# Redesigning an antibody Fv against a protein kinase domain-containing protein

The target is a protein kinase domain-containing protein.

Target sequence: MINHGKVRSTEKPENILIDEKSVWVHTNIEPICETIDEHEFNGYEYDMIQYDKDEYIKYITENQNQQITDVQLALVEIYESMGV

Starting antibody Fv, numbered sequentially along each chain: VH: QVQLQESGPGLVAPSQSLSITCTVSGFSLTDYSVNWVRQPPGKGLEWLGMILWDDNKYYNSALKSRLSISKDNSKSQVFLKMNSLHTDDTARYYCARLPQPPRDYWGQGTTVTVSS VL: DIVLTQSPASLSASVGETVTITCRASGNIGGNLAWYQQKQGKSPQLLVYYAKILKDGVPSRFSGSGSGTQYSLKINSLQPDDFGSYYCQHTFSPYTFGGGTKLEIK

Structures and outcomes alike are computed, not measured: each reported change in binding reflects how favorably a structure prediction model rated that variant's interface.

## 1. VL D56W

VL D56W was likely a large setback, and the starting design remained the running best. D56 sits in CDR-L2. Its side chain hydrogen-bonded to the backbone of target E20, K21 and S22 and to S22 itself, and it lay against D19, K21 and S22. The one awkward feature was target D19, a like charge close by. With W56 the model found no pose it could trust, so there were no new contacts to read. A plausible reason is that a bulky, mostly nonpolar indole could not stand in for a small acid in such a polar spot.

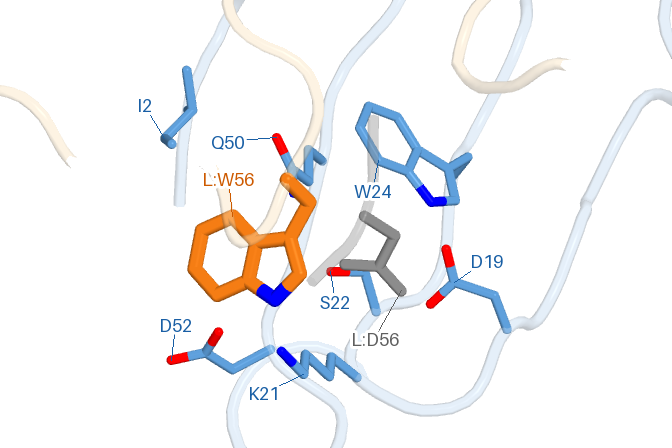
Close-up of VL D56W, with the old side chain in gray, the new one in orange and target residues, including D19, K21 and S22, in blue. Dashes in these pictures mark polar contacts in a single prediction; only those that persist from model to model count as bonds in the text.

## 2. VL D56K

The entry for VL D56K: relative to the running best, predicted binding deteriorated severely, so D56 stayed. The replacement put a long, positively charged side chain where a short, negative one had bonded to the E20–S22 stretch of the target. It might have been expected to relieve the like charge near target D19, but the model again settled on no reliable pose. Probably the reversed charge was poorly suited to a site that also contains target K21.

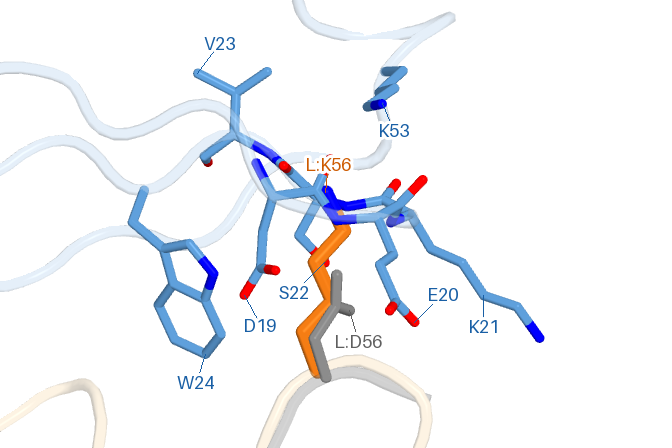
Close-up of VL D56K, laid onto the earlier design's pose, with target residues including D19, E20, K21 and S22.

## 3. VH P102Y

With VH P102Y present, the binder's hold on the target was predicted to stay about the same, and the mutant was not carried forward. P102 lies in CDR-H3, where it packed against target L17 and W24. Y102 kept both contacts and added one with target M48. The larger aromatic ring therefore covered more of the target's nonpolar surface, yet the prediction showed no clear benefit. The contacts alone do not explain why the extra one counted for so little.

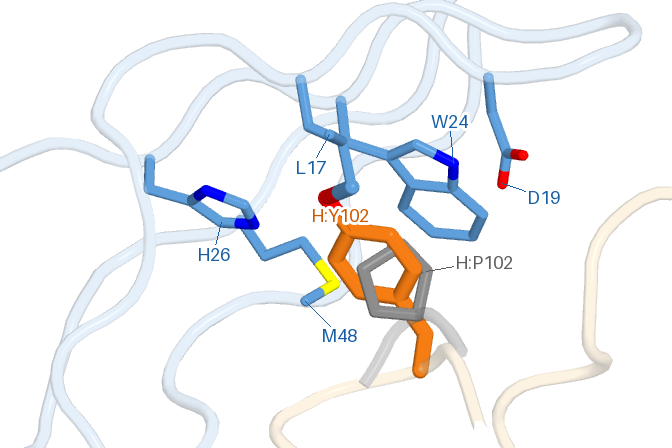
Close-up of VH P102Y, with target residues including L17, W24 and M48.

## 4. VL D56Q

What VL D56Q did, basically, was reduce predicted binding by a wide margin, and the running best kept its aspartate. This was a gentler replacement than tryptophan or lysine, since glutamine is polar and can still form hydrogen bonds. Even so, the model gave no dependable pose, and none of the old bonds to target E20, K21 and S22 could be confirmed. Glutamine is neutral and slightly longer than aspartate, which suggests that polarity alone was not enough here and that the short, charged side chain mattered.

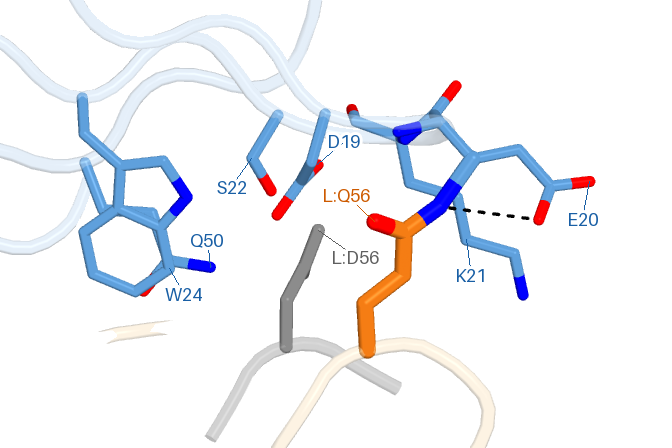
Close-up of VL D56Q, with target residues including D19, E20, K21 and S22.

## 5. VL S93K

VL S93K was likely a plain improvement, and the mutant became the running best. S93, in CDR-L3, had paired with target E40 backbone to backbone. K93 instead used its side chain to hydrogen-bond to the backbone of target N42, a reach that serine is probably too short to make.

Contacts elsewhere moved too. VH S33 gained a hydrogen bond to target E11, and VL Y95 gained one to target T10. Meanwhile VH Y32 came away from E11, VH R97 lost its salt bridge with E11, and VH P99 lost its backbone hydrogen bond to T10. With so much rearranged, the gain cannot be pinned on the lysine's own bond.

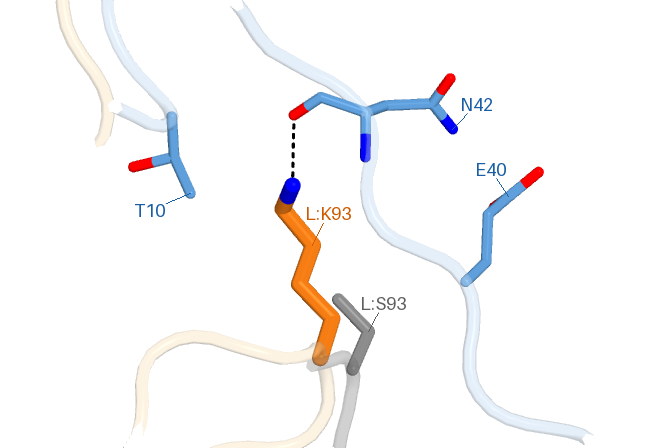
Close-up of VL S93K, with target residues T10, E40 and N42.

## 6. VH R103E

The entry for VH R103E: relative to the running best, predicted binding deteriorated severely, and R103 was retained. This CDR-H3 arginine packed against target D19 and formed a salt bridge with it. E103 still lay against D19, but the attraction between opposite charges had become a clash of like ones. Charge repulsion is the likely reason for the loss, because the replacement stayed in contact with the same target residue.

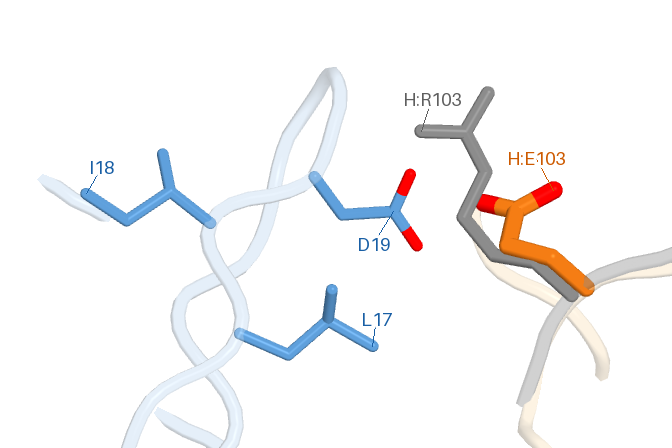
Close-up of VH R103E, with target residues L17, I18 and D19.

## 7. VL F92N

With VL F92N present, the binder's hold on the target was predicted to remain about the same, so the running best did not change. F92, in CDR-L3, packed against target I36, H39, E40 and F41. The much smaller, polar N92 kept only a marginal contact with F41. Losing that much aromatic packing would usually be expected to cost binding, and the contacts do not explain why the prediction held steady.

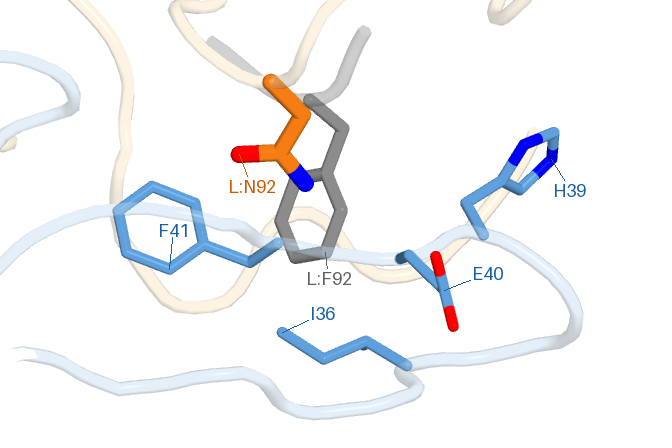
Close-up of VL F92N, with target residues I36, H39, E40 and F41.

## 8. VL I53T

What VL I53T did, basically, was reduce predicted binding by a wide margin, and the mutant was dropped. I53, in CDR-L2, sat among target H4, V7, W24 and M48, a largely nonpolar set of neighbors. Threonine is branched like isoleucine but smaller, and it carries a hydroxyl group. The model produced no confident pose for it. The likely problem was a polar group, along with lost bulk, in a place that favors greasy packing.

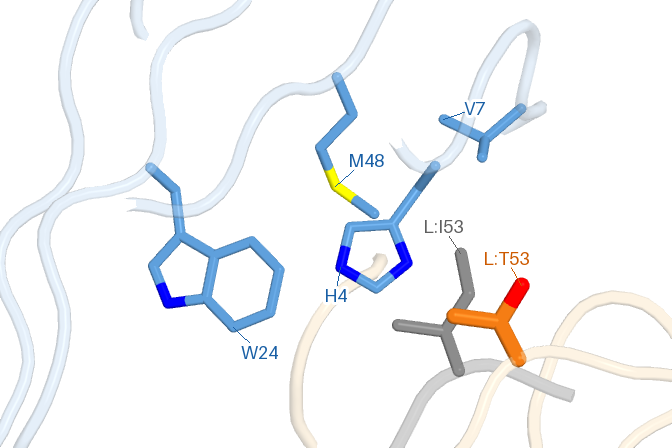
Close-up of VL I53T, with target residues H4, V7, W24 and M48.

## 9. VL D56H

VL D56H was likely a large setback, and the running best kept D56. The aspartate was still making its side-chain hydrogen bonds to the backbone of target E20, K21 and S22 and to S22 itself. Histidine can also form hydrogen bonds, but it is a bulkier ring and lacks aspartate's negative charge. No trustworthy pose emerged. As with the other replacements tried here, the result fits a site suited to a small acidic side chain.

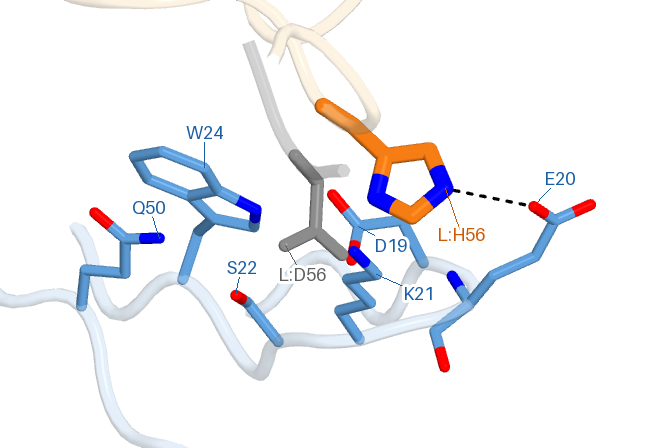
Close-up of VL D56H, with target residues including D19, E20, K21 and S22.

## 10. VL I53V

The entry for VL I53V: relative to the running best, predicted binding deteriorated, plainly but not drastically, and I53 stayed. Valine is isoleucine shortened by one carbon, so this replacement kept the nonpolar character and gave up only some size. V53 still packed against target H4, W24 and M48 but no longer touched V7. The lost contact fits the shorter side chain, and less complete packing is a reasonable explanation for the weaker prediction.

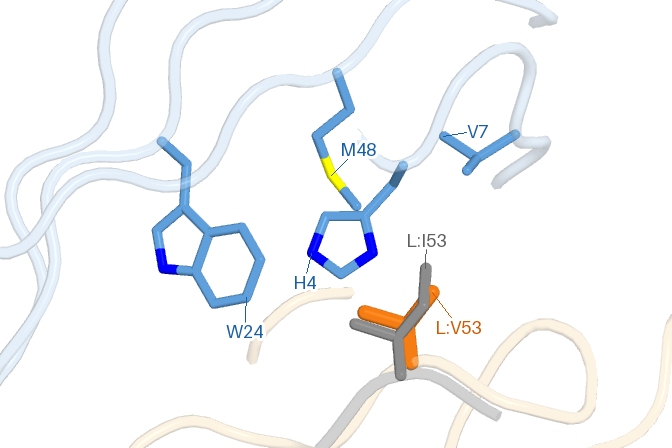
Close-up of VL I53V, with target residues H4, V7, W24 and M48.

## 11. VL N32L

With VL N32L present, the binder's hold on the target was predicted to tighten, and the mutant became the running best, now carrying both K93 and L32. N32, in CDR-L1, had packed against target F41. L32 kept that contact and added one with target R8. A nonpolar leucine is probably a better partner for the aromatic ring of F41 than asparagine's polar amide.

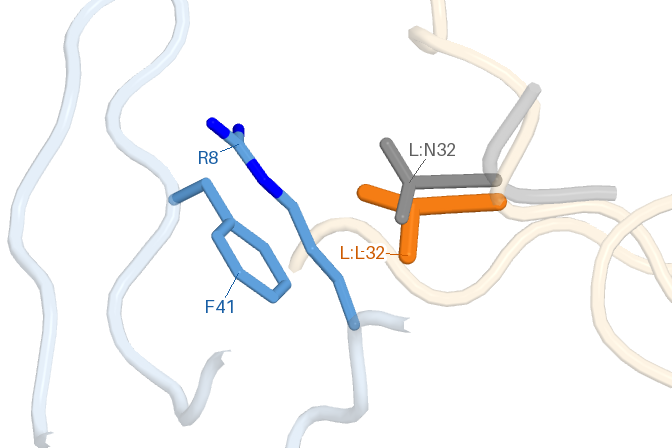
Close-up of VL N32L, with target residues R8 and F41.

## 12. VL Y49F

What VL Y49F did, basically, was boost predicted binding by a plain margin, and the replacement joined K93 and L32 in the running best. Y49 is a framework residue beside CDR-L2, and its side chain had hydrogen-bonded to the backbone of target R8. F49 has no hydroxyl to make that bond. It packed instead against target W24 and M48, while VL I53 lost its own contact with M48. The likely gain came from placing a fully nonpolar ring against nonpolar target side chains, which apparently outweighed the lost hydrogen bond.

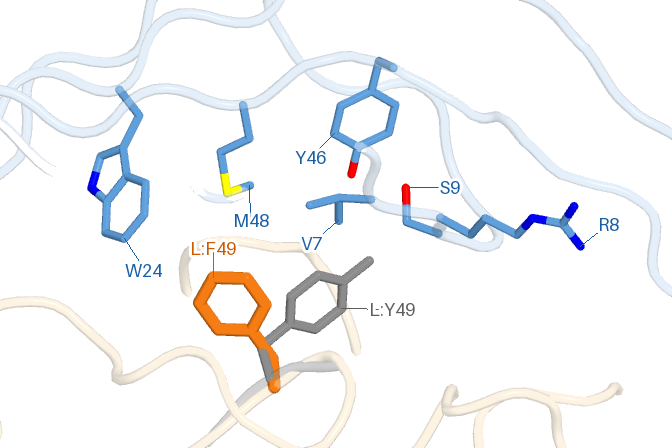
Close-up of VL Y49F, with target residues including R8, W24 and M48.

## 13. VL F92W

VL F92W was likely a wash, and F92 was kept. W92 packed against the same four target residues as the phenylalanine: I36, H39, E40 and F41. Elsewhere, VL N28 lost its contact with target D37. One aromatic side chain had taken over from another with its neighbors unchanged, which probably accounts for the similar prediction. The larger ring brought no new contact.

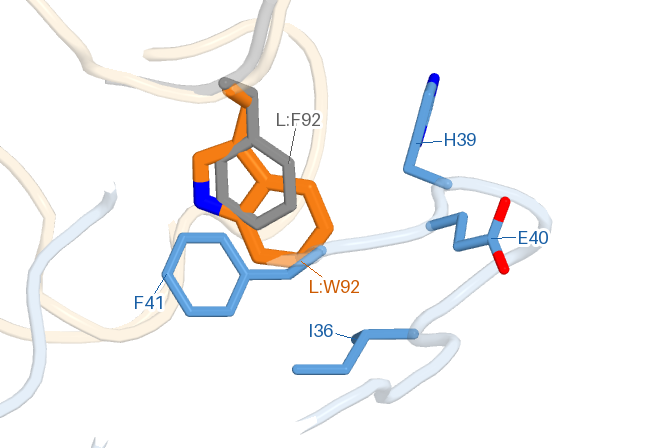
Close-up of VL F92W, with target residues I36, H39, E40 and F41.

## 14. VL K93S

The entry for VL K93S: relative to the running best, predicted binding persisted essentially unchanged, and K93 was left in place. This replacement restored the original serine, now alongside L32 and F49. In the running best, K93 made only marginal contact with target T10 and N42, and S93 made equally slight contact with H39. VL N28 also lost its packing against target D37. With so little contact left to lose, a neutral result is unsurprising, and it suggests that the lysine's earlier benefit depended on its surroundings.

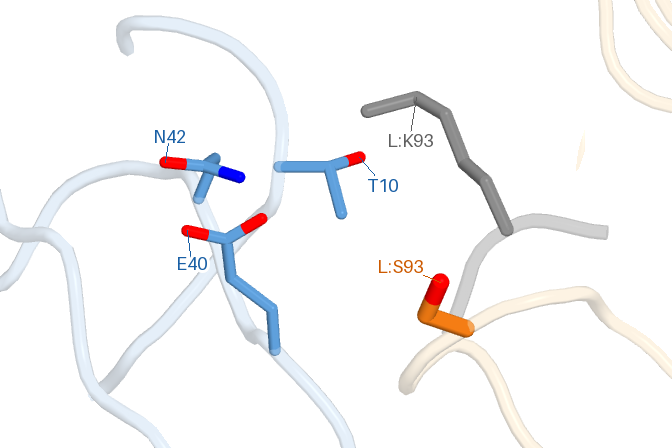
Close-up of VL K93S, with target residues T10, E40 and N42.

## 15. VL L32V

With VL L32V present, the binder's hold on the target was predicted to stay about the same, so the running best kept L32. The shorter V32 still packed against target F41 but no longer reached R8, while VL T91 gained a hydrogen bond to target T10. Both side chains are nonpolar and both met F41, which may be why the prediction barely distinguished them.

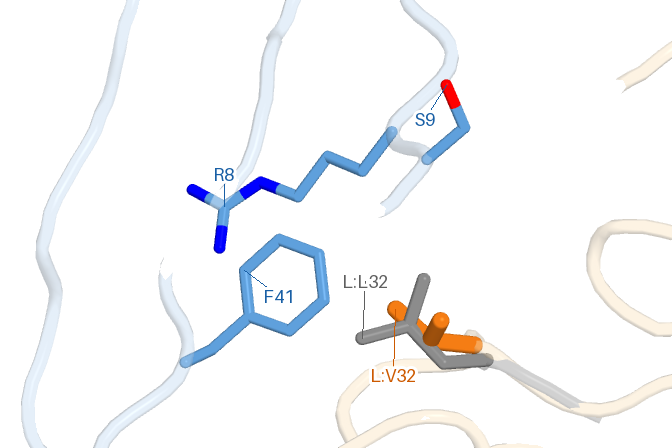
Close-up of VL L32V, with target residues R8, S9 and F41.

## 16. VH M50H

What VH M50H did, basically, was leave predicted binding about as it was, and the mutant was not adopted. M50, in CDR-H2, only grazed target E11. H50 had no lasting contact with the target at all. A position this peripheral probably had little influence in either form.

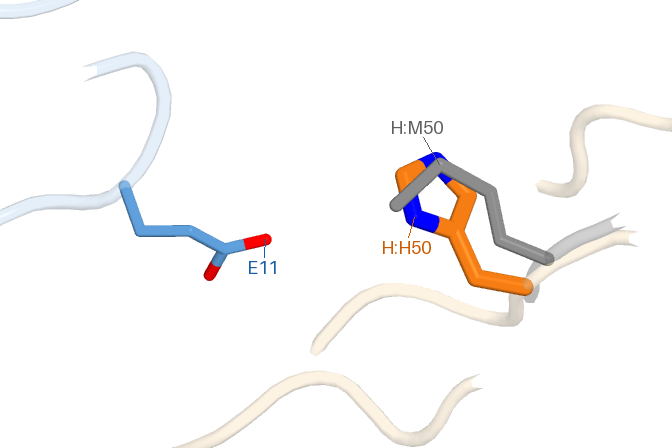
Close-up of VH M50H, with target residue E11.

## 17. VL T91S

VL T91S was likely a wash, and T91 remained. This CDR-L3 threonine hydrogen-bonded to target T10 through its backbone. S91 made only faint contact with T10 and F41. Since both residues are small and carry a hydroxyl, the replacement was chemically mild, but the contacts do not show why losing the hydrogen bond had no clear cost.

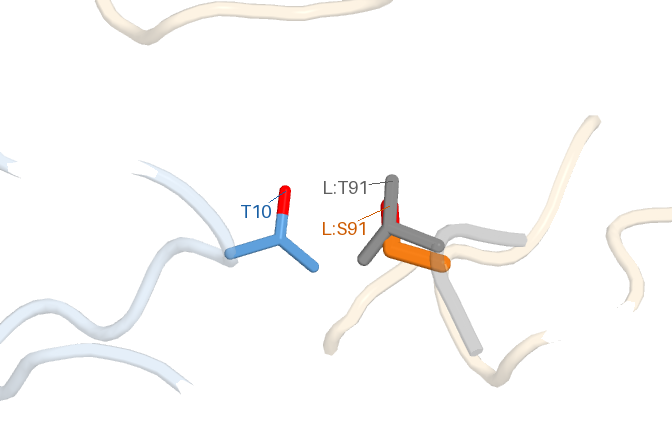
Close-up of VL T91S, with target residue T10.

## The best design

The best design was the mutant reached with VL Y49F. It differs from the start by three VL replacements, S93K, N32L and Y49F, and its predicted binding is far stronger than the starting design's.

Final sequence: VH: QVQLQESGPGLVAPSQSLSITCTVSGFSLTDYSVNWVRQPPGKGLEWLGMILWDDNKYYNSALKSRLSISKDNSKSQVFLKMNSLHTDDTARYYCARLPQPPRDYWGQGTTVTVSS VL: DIVLTQSPASLSASVGETVTITCRASGNIGGLLAWYQQKQGKSPQLLVFYAKILKDGVPSRFSGSGSGTQYSLKINSLQPDDFGSYYCQHTFKPYTFGGGTKLEIK

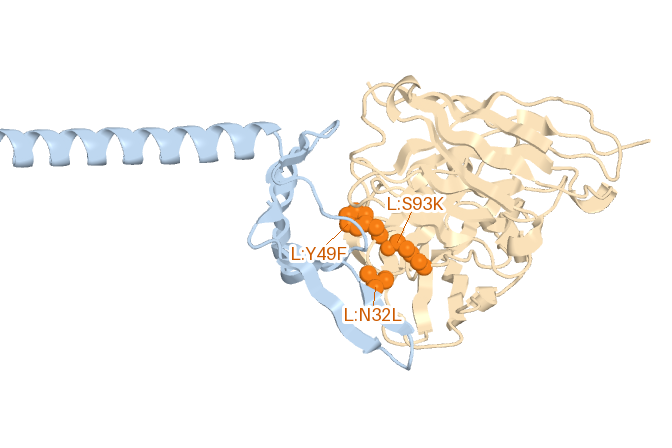
The whole final complex, with the target in pale blue, the binder in pale orange and the side chains that differ from the start as orange spheres.

## What this target wants from a binder

The predictions favor a VL surface that is nonpolar at its center, with well-placed charges at its edge. At VL 53, isoleucine suits the pocket formed by target H4, V7 and W24: valine was predicted to be weaker, and threonine much weaker. VL 49 favors phenylalanine over tyrosine, against target W24 and M48. VL 32 favors a nonpolar side chain facing target F41, with leucine and valine rated about equally.

The charged positions looked less forgiving. VL 56 calls for aspartate, bonded to target E20, K21 and S22; tryptophan, lysine, glutamine and histidine were all predicted to be far worse. VH 103 favors arginine opposite target D19, and an acid there should be avoided. No other side chain was tried at that position.

Other positions seemed tolerant. VH 102 accepted proline or tyrosine, VL 92 accepted phenylalanine, tryptophan or asparagine, and VL 91 accepted threonine or serine. VH 50 hardly met the target. Lysine at VL 93 helped in the starting design but made no clear difference once L32 and F49 were present, so its value remains uncertain. On these predictions, the safest course is to protect D56, I53 and R103, keep VL 32 and 49 nonpolar, and explore the tolerant positions.